# Mutating a nanobody against KWG Leptospira

The target is KWG Leptospira, from an unclassified Chryseobacterium.

Target sequence, possibly a single domain: MPSFGMVEKEKEIIPIKYDGIGRFFGEGLVPAKVNEKWGFIDKKGKEVLPFKYDFAYKFSSGLACVEIDKKRGFIDKTGKVVIPIIYDETGAIFDNDEMEVEKDGRKFYIDKTGKEIE

Starting nanobody, numbered sequentially along the chain: QVQLVESGGGLVQAGGSLRLSCAASGSGFEIIARGWYRQAPGKQRELVAVINGAGSTKYADSVEGRSTISSDNAKNTVYLQLSSLKPEDTAVYYCNALTADLLLGDEVADYWGQGTQVTVSS

Predicted starting complex, target first:
Amino acid sequence: MPSFGMVEKEKEIIPIKYDGIGRFFGEGLVPAKVNEKWGFIDKKGKEVLPFKYDFAYKFSSGLACVEIDKKRGFIDKTGKVVIPIIYDETGAIFDNDEMEVEKDGRKFYIDKTGKEIE
Amino acid sequence: QVQLVESGGGLVQAGGSLRLSCAASGSGFEIIARGWYRQAPGKQRELVAVINGAGSTKYADSVEGRSTISSDNAKNTVYLQLSSLKPEDTAVYYCNALTADLLLGDEVADYWGQGTQVTVSS
Repeated sequence: MPSFGMVEKEKEIIPIKYDGIGRFFGEGLVPAKVNEKWGFIDKKGKEVLPFKYDFAYKFSSGLACVEIDKKRGFIDKTGKVVIPIIYDETGAIFDNDEMEVEKDGRKFYIDKTGKEIE
Repeated sequence: QVQLVESGGGLVQAGGSLRLSCAASGSGFEIIARGWYRQAPGKQRELVAVINGAGSTKYADSVEGRSTISSDNAKNTVYLQLSSLKPEDTAVYYCNALTADLLLGDEVADYWGQGTQVTVSS
């Protein structure tokens, strides 16, 4: 389970409000965990995106990897699903606007809109 | 770096009141949340109250109704008002701050004060 969103070690939360929190803010937001669900807060601790994901990575290039029911996809900073949450494996950060993903045993690359790259 | 300095502890008779203060010094950070914790002899440290940077608060059941946490952003100080004190409130009270370090890549960090003793006599 450590591979889900904690490339950087999860910071131990001393009982302020969060059961987990990302090590670094990404684009003004950081993943935070309450009641076993991840959401996103800003630098003043305000809830910006609700605590509803099984796991979440920090935002990078306008997108954040999130996980629901062991599937991964990507949301934007408004919480809109940009890349459907259907992949068995993803990276967290796009490299040269590309990312290798896995779905149903097949590995391929997608762009930041979720379109397969030939 | 952030340093937290607590003050306002001391000896109080049961039924009395105290106001604890915790001043944060340093620059280049945002306050995600600040809180007060306490630890009585032989017991685990427990939450008393927390306030985030947007002003939202949470209190432990044991002090709800007789404690108030507040902040003064101009002084970078968080306060805990305790009233109707009981001998069971005797503990070392610790200030805690969860911060975003604006100069070190927006890293999340937490800091603790040295603690201040509150002793409630009957």

Nothing here was measured: all structures and outcomes are computed predictions.

## Step 1: I31R, N52R, D106E

For I31R, N52R and D106E together, the predicted binding verdict is strongly unfavorable. In the starting nanobody, Asp106 forms a salt bridge with target Lys43, Asn52 hydrogen-bonds to the backbone of target Gly45, and Ile31 grazes target Lys43 and Lys44. The variant cannot be placed reliably. Two new arginines near these lysines may cause repulsion, though no mutation is isolated. The starting design remains the parent sequence.

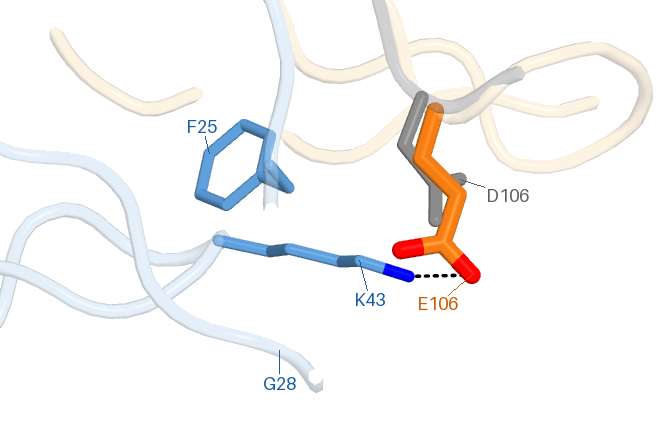
D106E, with the old side chain in gray, the new one in orange, and target Phe25, Gly28 and Lys43 in blue. These views use one predicted model apiece and draw its polar contacts as dashes; the discussion ignores those that don't recur across predictions.

## Step 2: I31V

The prediction marks I31V as probably a better binder. Valine, one carbon smaller, brushes target Lys43 and Lys44 just as isoleucine does. The gains appear elsewhere: binder Asn52 now rests against target Gly45, and binder Leu98 against target Pro15. A smaller side chain in CDR1 may let the nanobody settle closer. I31V is carried forward.

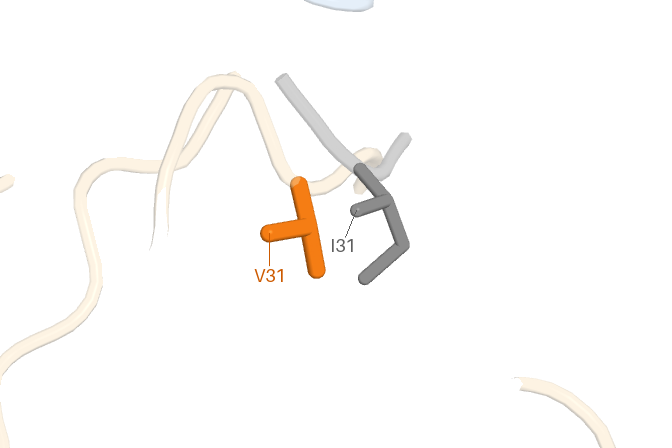
I31V, with no target residue near enough to draw.

## Step 3: E30Q, A100V, D110M

Per the model, binding after E30Q, A100V and D110M moves upward from the parent sequence. Binder Gln30 still lies against target Lys43 but gives up glutamate's salt bridge to target Lys44. Binder Met110 lacks the contact aspartate makes with target Ile13, and in the shifted pose binder Leu98 leaves target Pro15.

In CDR3, Val100 meets target Phe25 and Lys43 with more nonpolar surface than alanine offers. That may outweigh the losses, but the credit cannot be divided. All three mutations are kept.

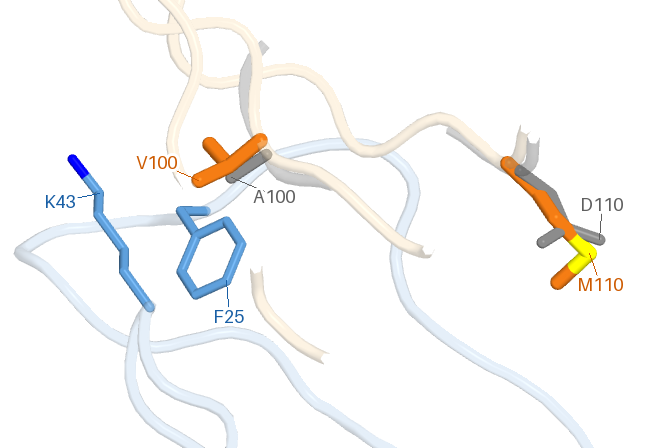
D110M and A100V with target Phe25 and Lys43, the old binder overlaid on the new pose.

## Step 4: L104K

The L104K variant's affinity is estimated to be close to that of the parent sequence. The pose moves, yet either side chain only skims target Phe24, which may be why adding a charge matters little. The mutation is not adopted here.

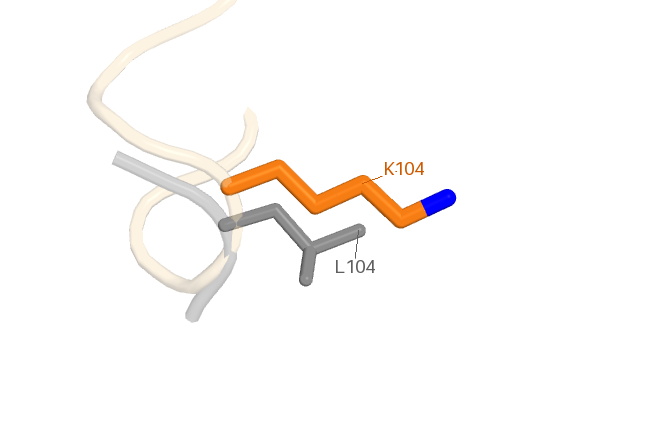
L104K, the old binder overlaid on the new pose, with no target residue in drawing range.

## Step 5: E107Q

For E107Q, the computed binding verdict is strongly unfavorable. Glu107 in CDR3 forms a salt bridge with target Arg23 and leans on target Phe24; with glutamine, no dependable pose emerges. Because glutamine preserves size while removing charge, the salt bridge is the likely loss. Glu107 stays.

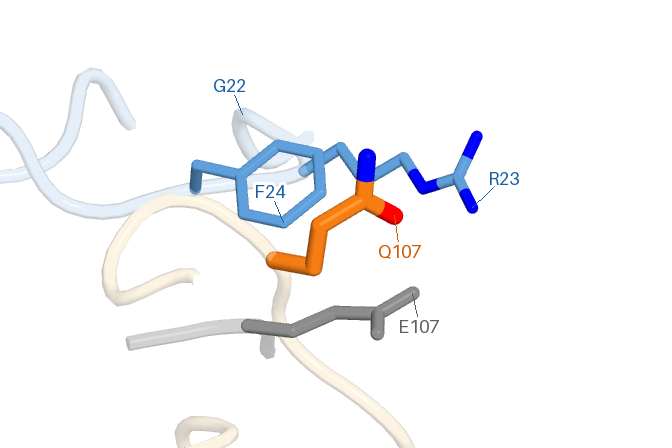
E107Q overlaid on the earlier pose, with target Gly22, Arg23 and Phe24.

## Step 6: I51W

I51W is predicted to give what is probably a much worse binder. Ile51 in CDR2 has no lasting target contact, and the variant has no trustworthy pose, so contacts do not explain the drop. Bulky tryptophan may distort the neighboring binder residues 52 to 54, which hydrogen-bond to the target backbone. The mutation is discarded.

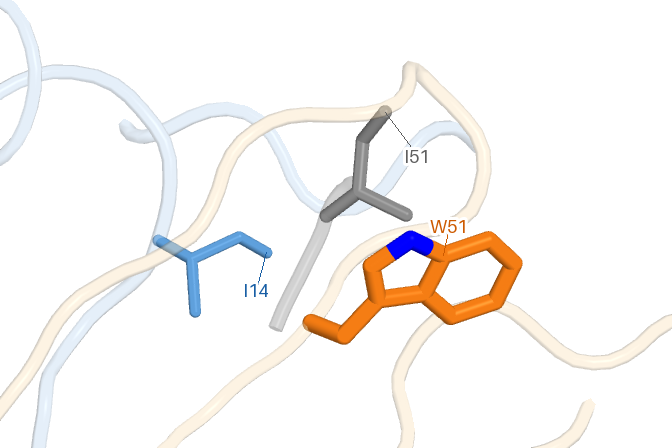
I51W with target Ile14.

## Step 7: S56D, T99V, L104K

Modelled binding rises after S56D, T99V and L104K. Binder positions 56 and 99 make no stable target contact before or after, and position 104 still only grazes target Phe24. The pose adjusts, and binder Leu102 loses its packing against target Lys43.

These contacts leave the gain unexplained. Since L104K alone is neutral, the other mutations or the combination presumably matter. All three enter the parent sequence.

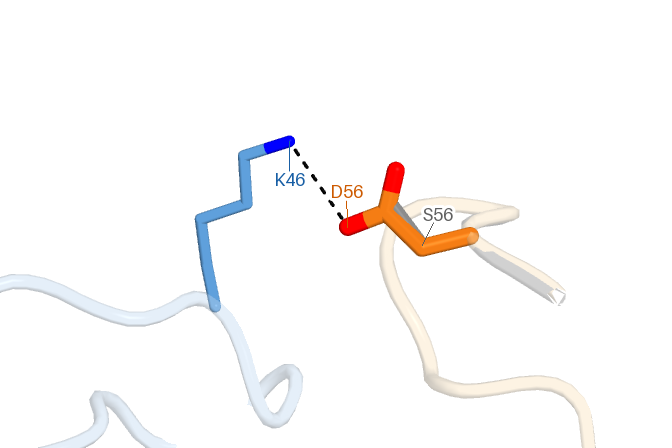
S56D with target Lys46, the old binder overlaid on the new pose.

## Step 8: V108S

The V108S variant's affinity is estimated to be far below that of the parent sequence. Val108 in CDR3 nestles against target Ile21, Arg23 and Phe25. Serine keeps the main-chain hydrogen bond to target Arg23 and adds bonds to the backbone of target Gly22 and Arg23, but loses that packing.

The pose changes, bringing binder Lys58 onto target Ile16 and binder Leu98 onto target Ile21. The new contacts apparently cannot replace a well-fitted hydrophobic side chain, and Val108 stays.

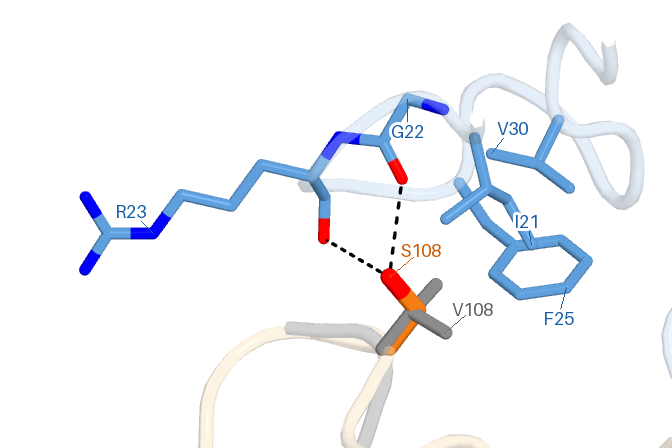
V108S with target Ile21, Gly22, Arg23, Phe25 and Val30.

## Step 9: V100F, D106F, V108S

Looking at V100F, D106F and V108S, the predicted verdict is strongly unfavorable. All three original binder residues engage target Phe25, and the variant finds no reliable placement. V108S is already costly alone; crowding at binder position 100 and loss of the salt bridge to target Lys43 may add to it. None is kept.

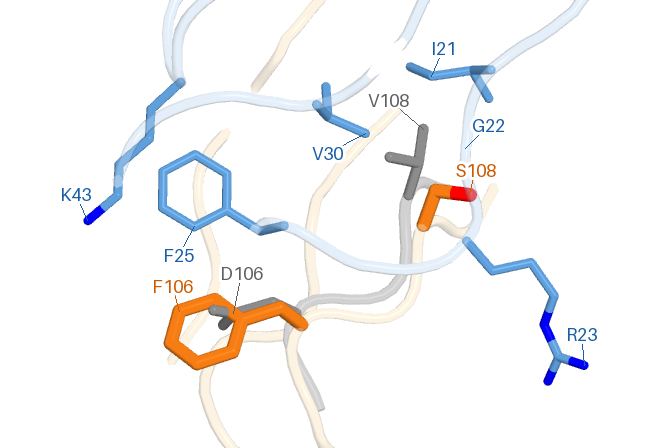
V108S and D106F with target residues including Ile21, Arg23, Phe25 and Lys43.

## Step 10: I32P, N52L, L102I

The prediction labels I32P, N52L and L102I as probably a much worse binder. In an altered pose, binder residue 32 moves from target Phe25 to Lys43, residue 52 trades its hydrogen bond to target Gly45 for packing against Ile14, and residue 102 loses its faint touch on target Lys43.

Binder Asp106 and Val108 gain packing on target Phe25 and Phe24 respectively, while binder Leu98 leaves target Tyr18. Leucine's side chain cannot hydrogen-bond and proline restricts the backbone, so either could unseat the loops. The set is dropped.

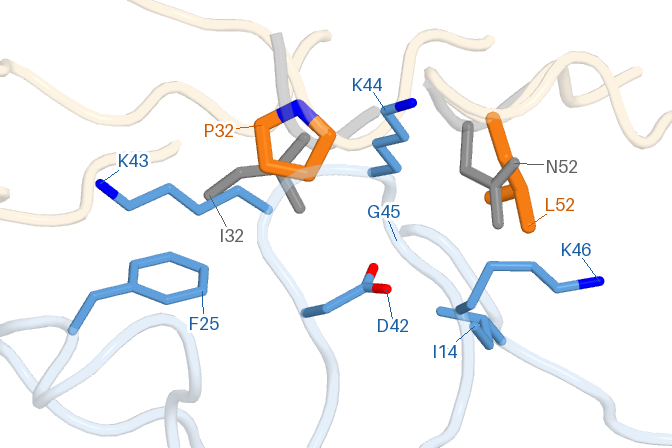
I32P and N52L with target residues including Ile14, Phe25, Lys43 and Gly45.

## Step 11: Y59K

Per the model, binding after Y59K moves neither up nor down. Neither residue at this CDR2 position holds a target contact, which fits the tolerance. The parent sequence is unchanged.

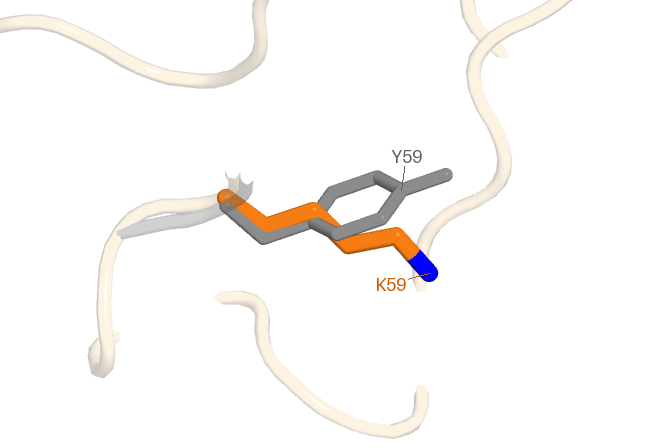
Y59K, the old binder overlaid on the new pose, with no target residue close enough to show.

## Step 12: V31E, V100M, D106L

With V31E, V100M and D106L, estimated affinity falls far below that of the parent sequence. The pose becomes uncertain. Leucine cannot reproduce binder Asp106's salt bridge to target Lys43, and methionine may fit against target Phe25 less neatly than binder Val100. The new charge at peripheral binder position 31 could also contribute. All are rejected.

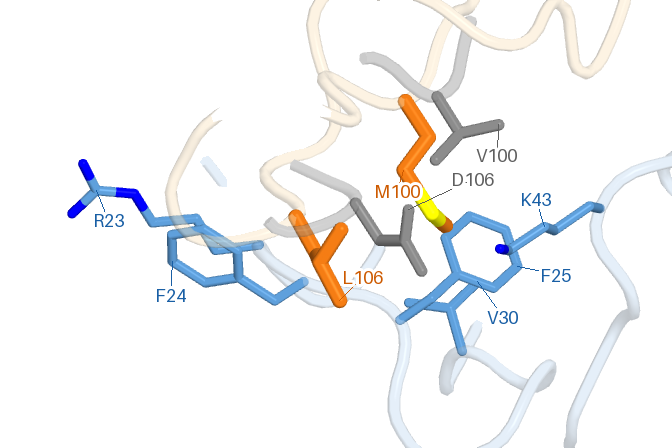
D106L and V100M overlaid on the earlier pose, with target residues including Phe25 and Lys43.

## Step 13: V108I

For V108I, the computed binding verdict is unfavorable. Isoleucine retains valine's contacts and also reaches target Val30, while binder Gln30 gains packing against target Lys43. No lost contact explains the decline; perhaps the extra carbon strains a snug site. Val108 is retained.

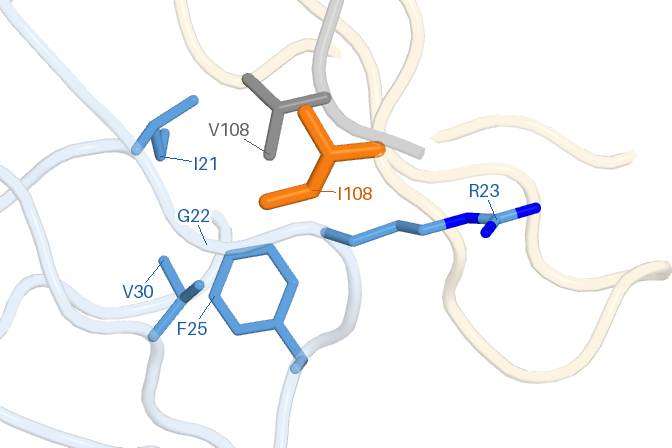
V108I with target Ile21, Gly22, Arg23, Phe25 and Val30.

## Step 14: I32Y, Y59V, E107I

I32Y, Y59V and E107I probably make a much worse binder, according to the model. No convincing pose forms. Binder Glu107's pairing with target Arg23 is again removed, and tyrosine may be too large where binder Ile32 meets target Phe25. Binder position 59, lacking contacts, is a less likely cause. The parent sequence stands.

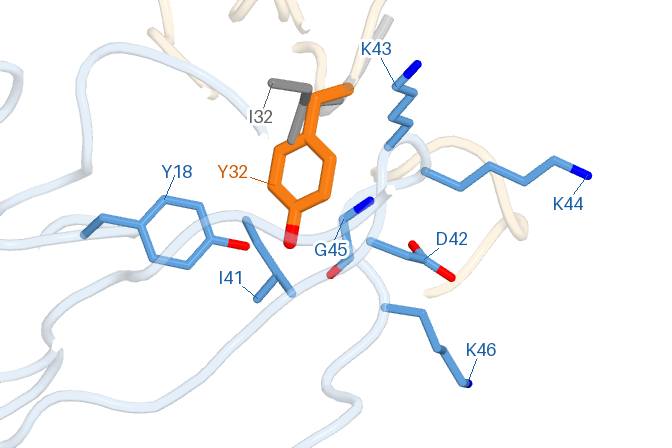
I32Y overlaid on the earlier pose, with target Tyr18 and Ile41 through Lys46.

## Step 15: D56Q, L98W, V108M

Modelled binding moves sharply downward after D56Q, L98W and V108M. Binder Asp56 has no steady partner, but Leu98 sits against target Tyr18, and binder Val108 fills the site by target Ile21 and Phe25. Enlarging both packed residues may overfill the interface, although the variant's pose is too uncertain to tell. None is carried forward.

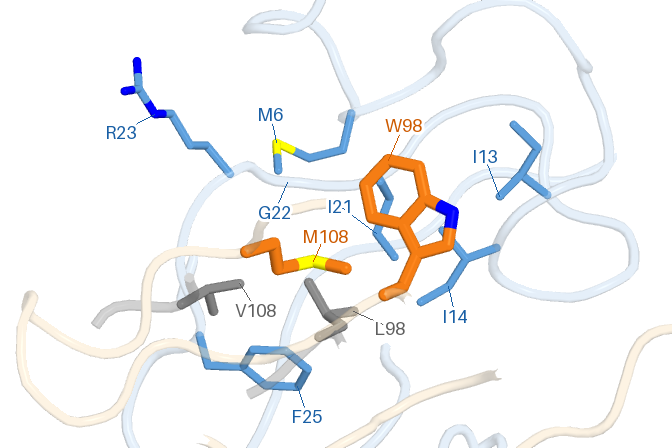
V108M and L98W with target residues including Ile14, Ile21, Arg23 and Phe25.

## Step 16: K104R

The K104R variant's estimated affinity is about that of the parent sequence. Despite a change in pose, arginine keeps both the positive charge and the glancing contact with target Phe24, consistent with a permissive edge position. Lys104 stays.

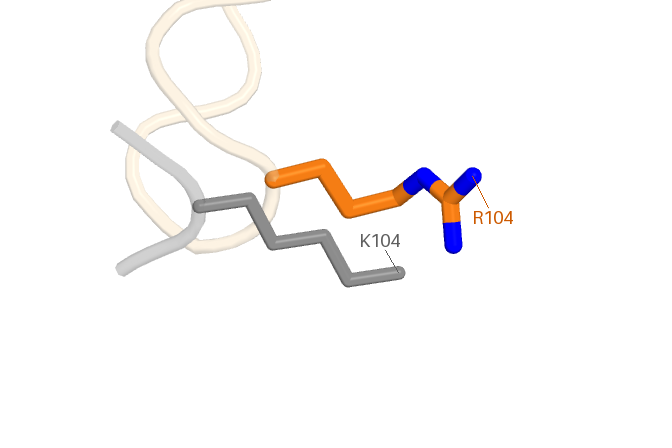
K104R, with no target residue near enough to draw.

## Step 17: V31W, I32E, D106Y

Looking at V31W, I32E and D106Y, the predicted verdict is strongly unfavorable. The complex cannot be modelled with confidence. Glutamate puts a charge where binder Ile32 touches target Phe25, tyrosine removes the salt bridge to target Lys43, and tryptophan adds bulk where trimming helped earlier. Any could contribute, and none is kept.

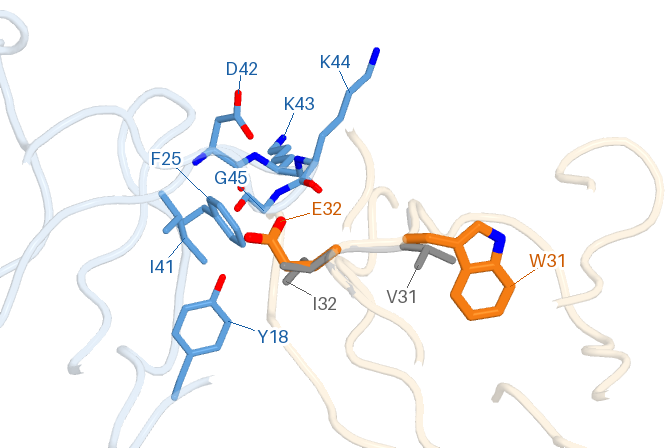
I32E and V31W overlaid on the earlier pose, with target residues including Phe25, Lys43 and Lys44.

## Step 18: A54R, Y59K, L102Y

The prediction marks A54R, Y59K and L102Y as probably a much worse binder. Binder Ala54 shares a backbone hydrogen bond with target Lys44, whereas Arg54 presses against target Lys46, bringing like charges together. As the pose shifts, binder Tyr102 packs against target Lys43 and binder Asp106 stops doing so; Lys59 makes no stable contact. Repulsion and displacement are both plausible causes. The set is discarded.

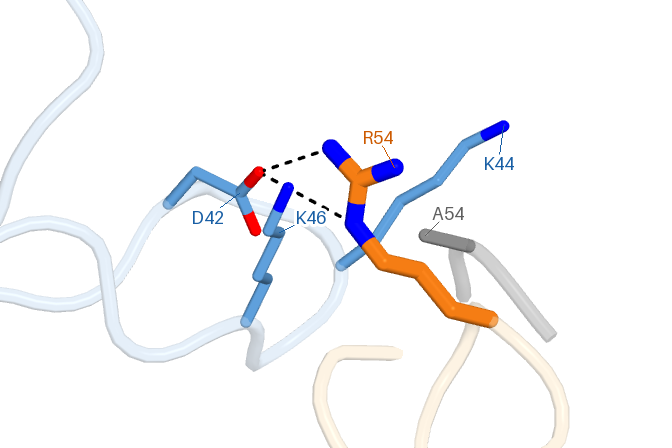
A54R with target Asp42, Lys44 and Lys46.

## Step 19: I32D, K58M, E107Q

Per the model, binding after I32D, K58M and E107Q drops steeply. The variant has no reliable pose. E107Q could suffice, as step 5 suggests, and aspartate seems a poor substitute for binder Ile32 against target Phe25. Binder Lys58 has no steady contact to lose. The parent sequence is retained.

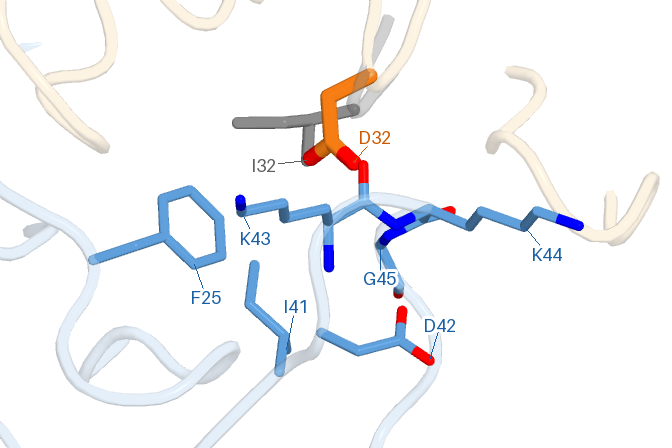
I32D overlaid on the earlier pose, with target Phe25 and Ile41 through Gly45.

## The final design and what the target wants

The best design carries E30Q, I31V, S56D, T99V, A100V, L104K and D110M. Its interface is modelled with confidence, and it is predicted to bind far better than the start.

Final sequence: QVQLVESGGGLVQAGGSLRLSCAASGSGFQVIARGWYRQAPGKQRELVAVINGAGDTKYADSVEGRSTISSDNAKNTVYLQLSSLKPEDTAVYYCNALVVDLLKGDEVAMYWGQGTQVTVSS

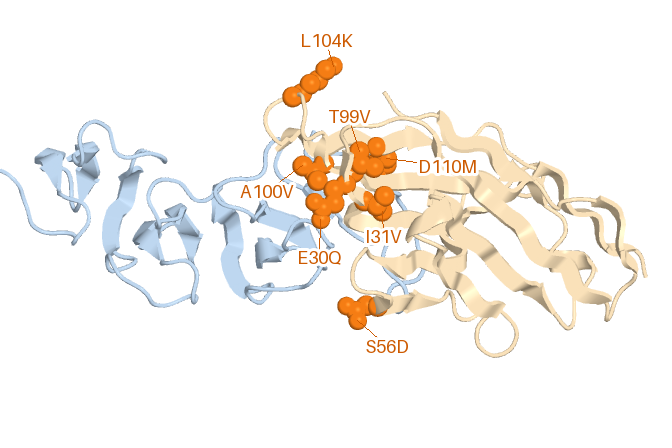
The final complex, with the target in pale blue, the binder in pale orange and the mutated side chains as orange spheres.

The predictions favor compact hydrophobic binder residues around target Phe25: Ile32, Val100 and especially Val108, where both serine and isoleucine fare worse. Binder Leu98 extends the packing to target Tyr18.

They also favor acidic residues facing the target's positive charges: binder Glu107 for target Arg23, and binder Asp106 for target Lys43, though Asp106 is changed only in combinations. In CDR2, Asn52, Gly53 and Ala54 hydrogen-bond to the backbone of target Lys44 and Gly45. At the binder's periphery, valine is preferred at position 31, while positions 59 and 104 tolerate the single changes tried.

The predictions argue against neutralizing those two acids or placing tryptophan at binder position 51. Less directly, the combined mutations warn against arginines beside the target's lysine-rich loop, and against bulky or charged replacements for the hydrophobic residues around target Phe25.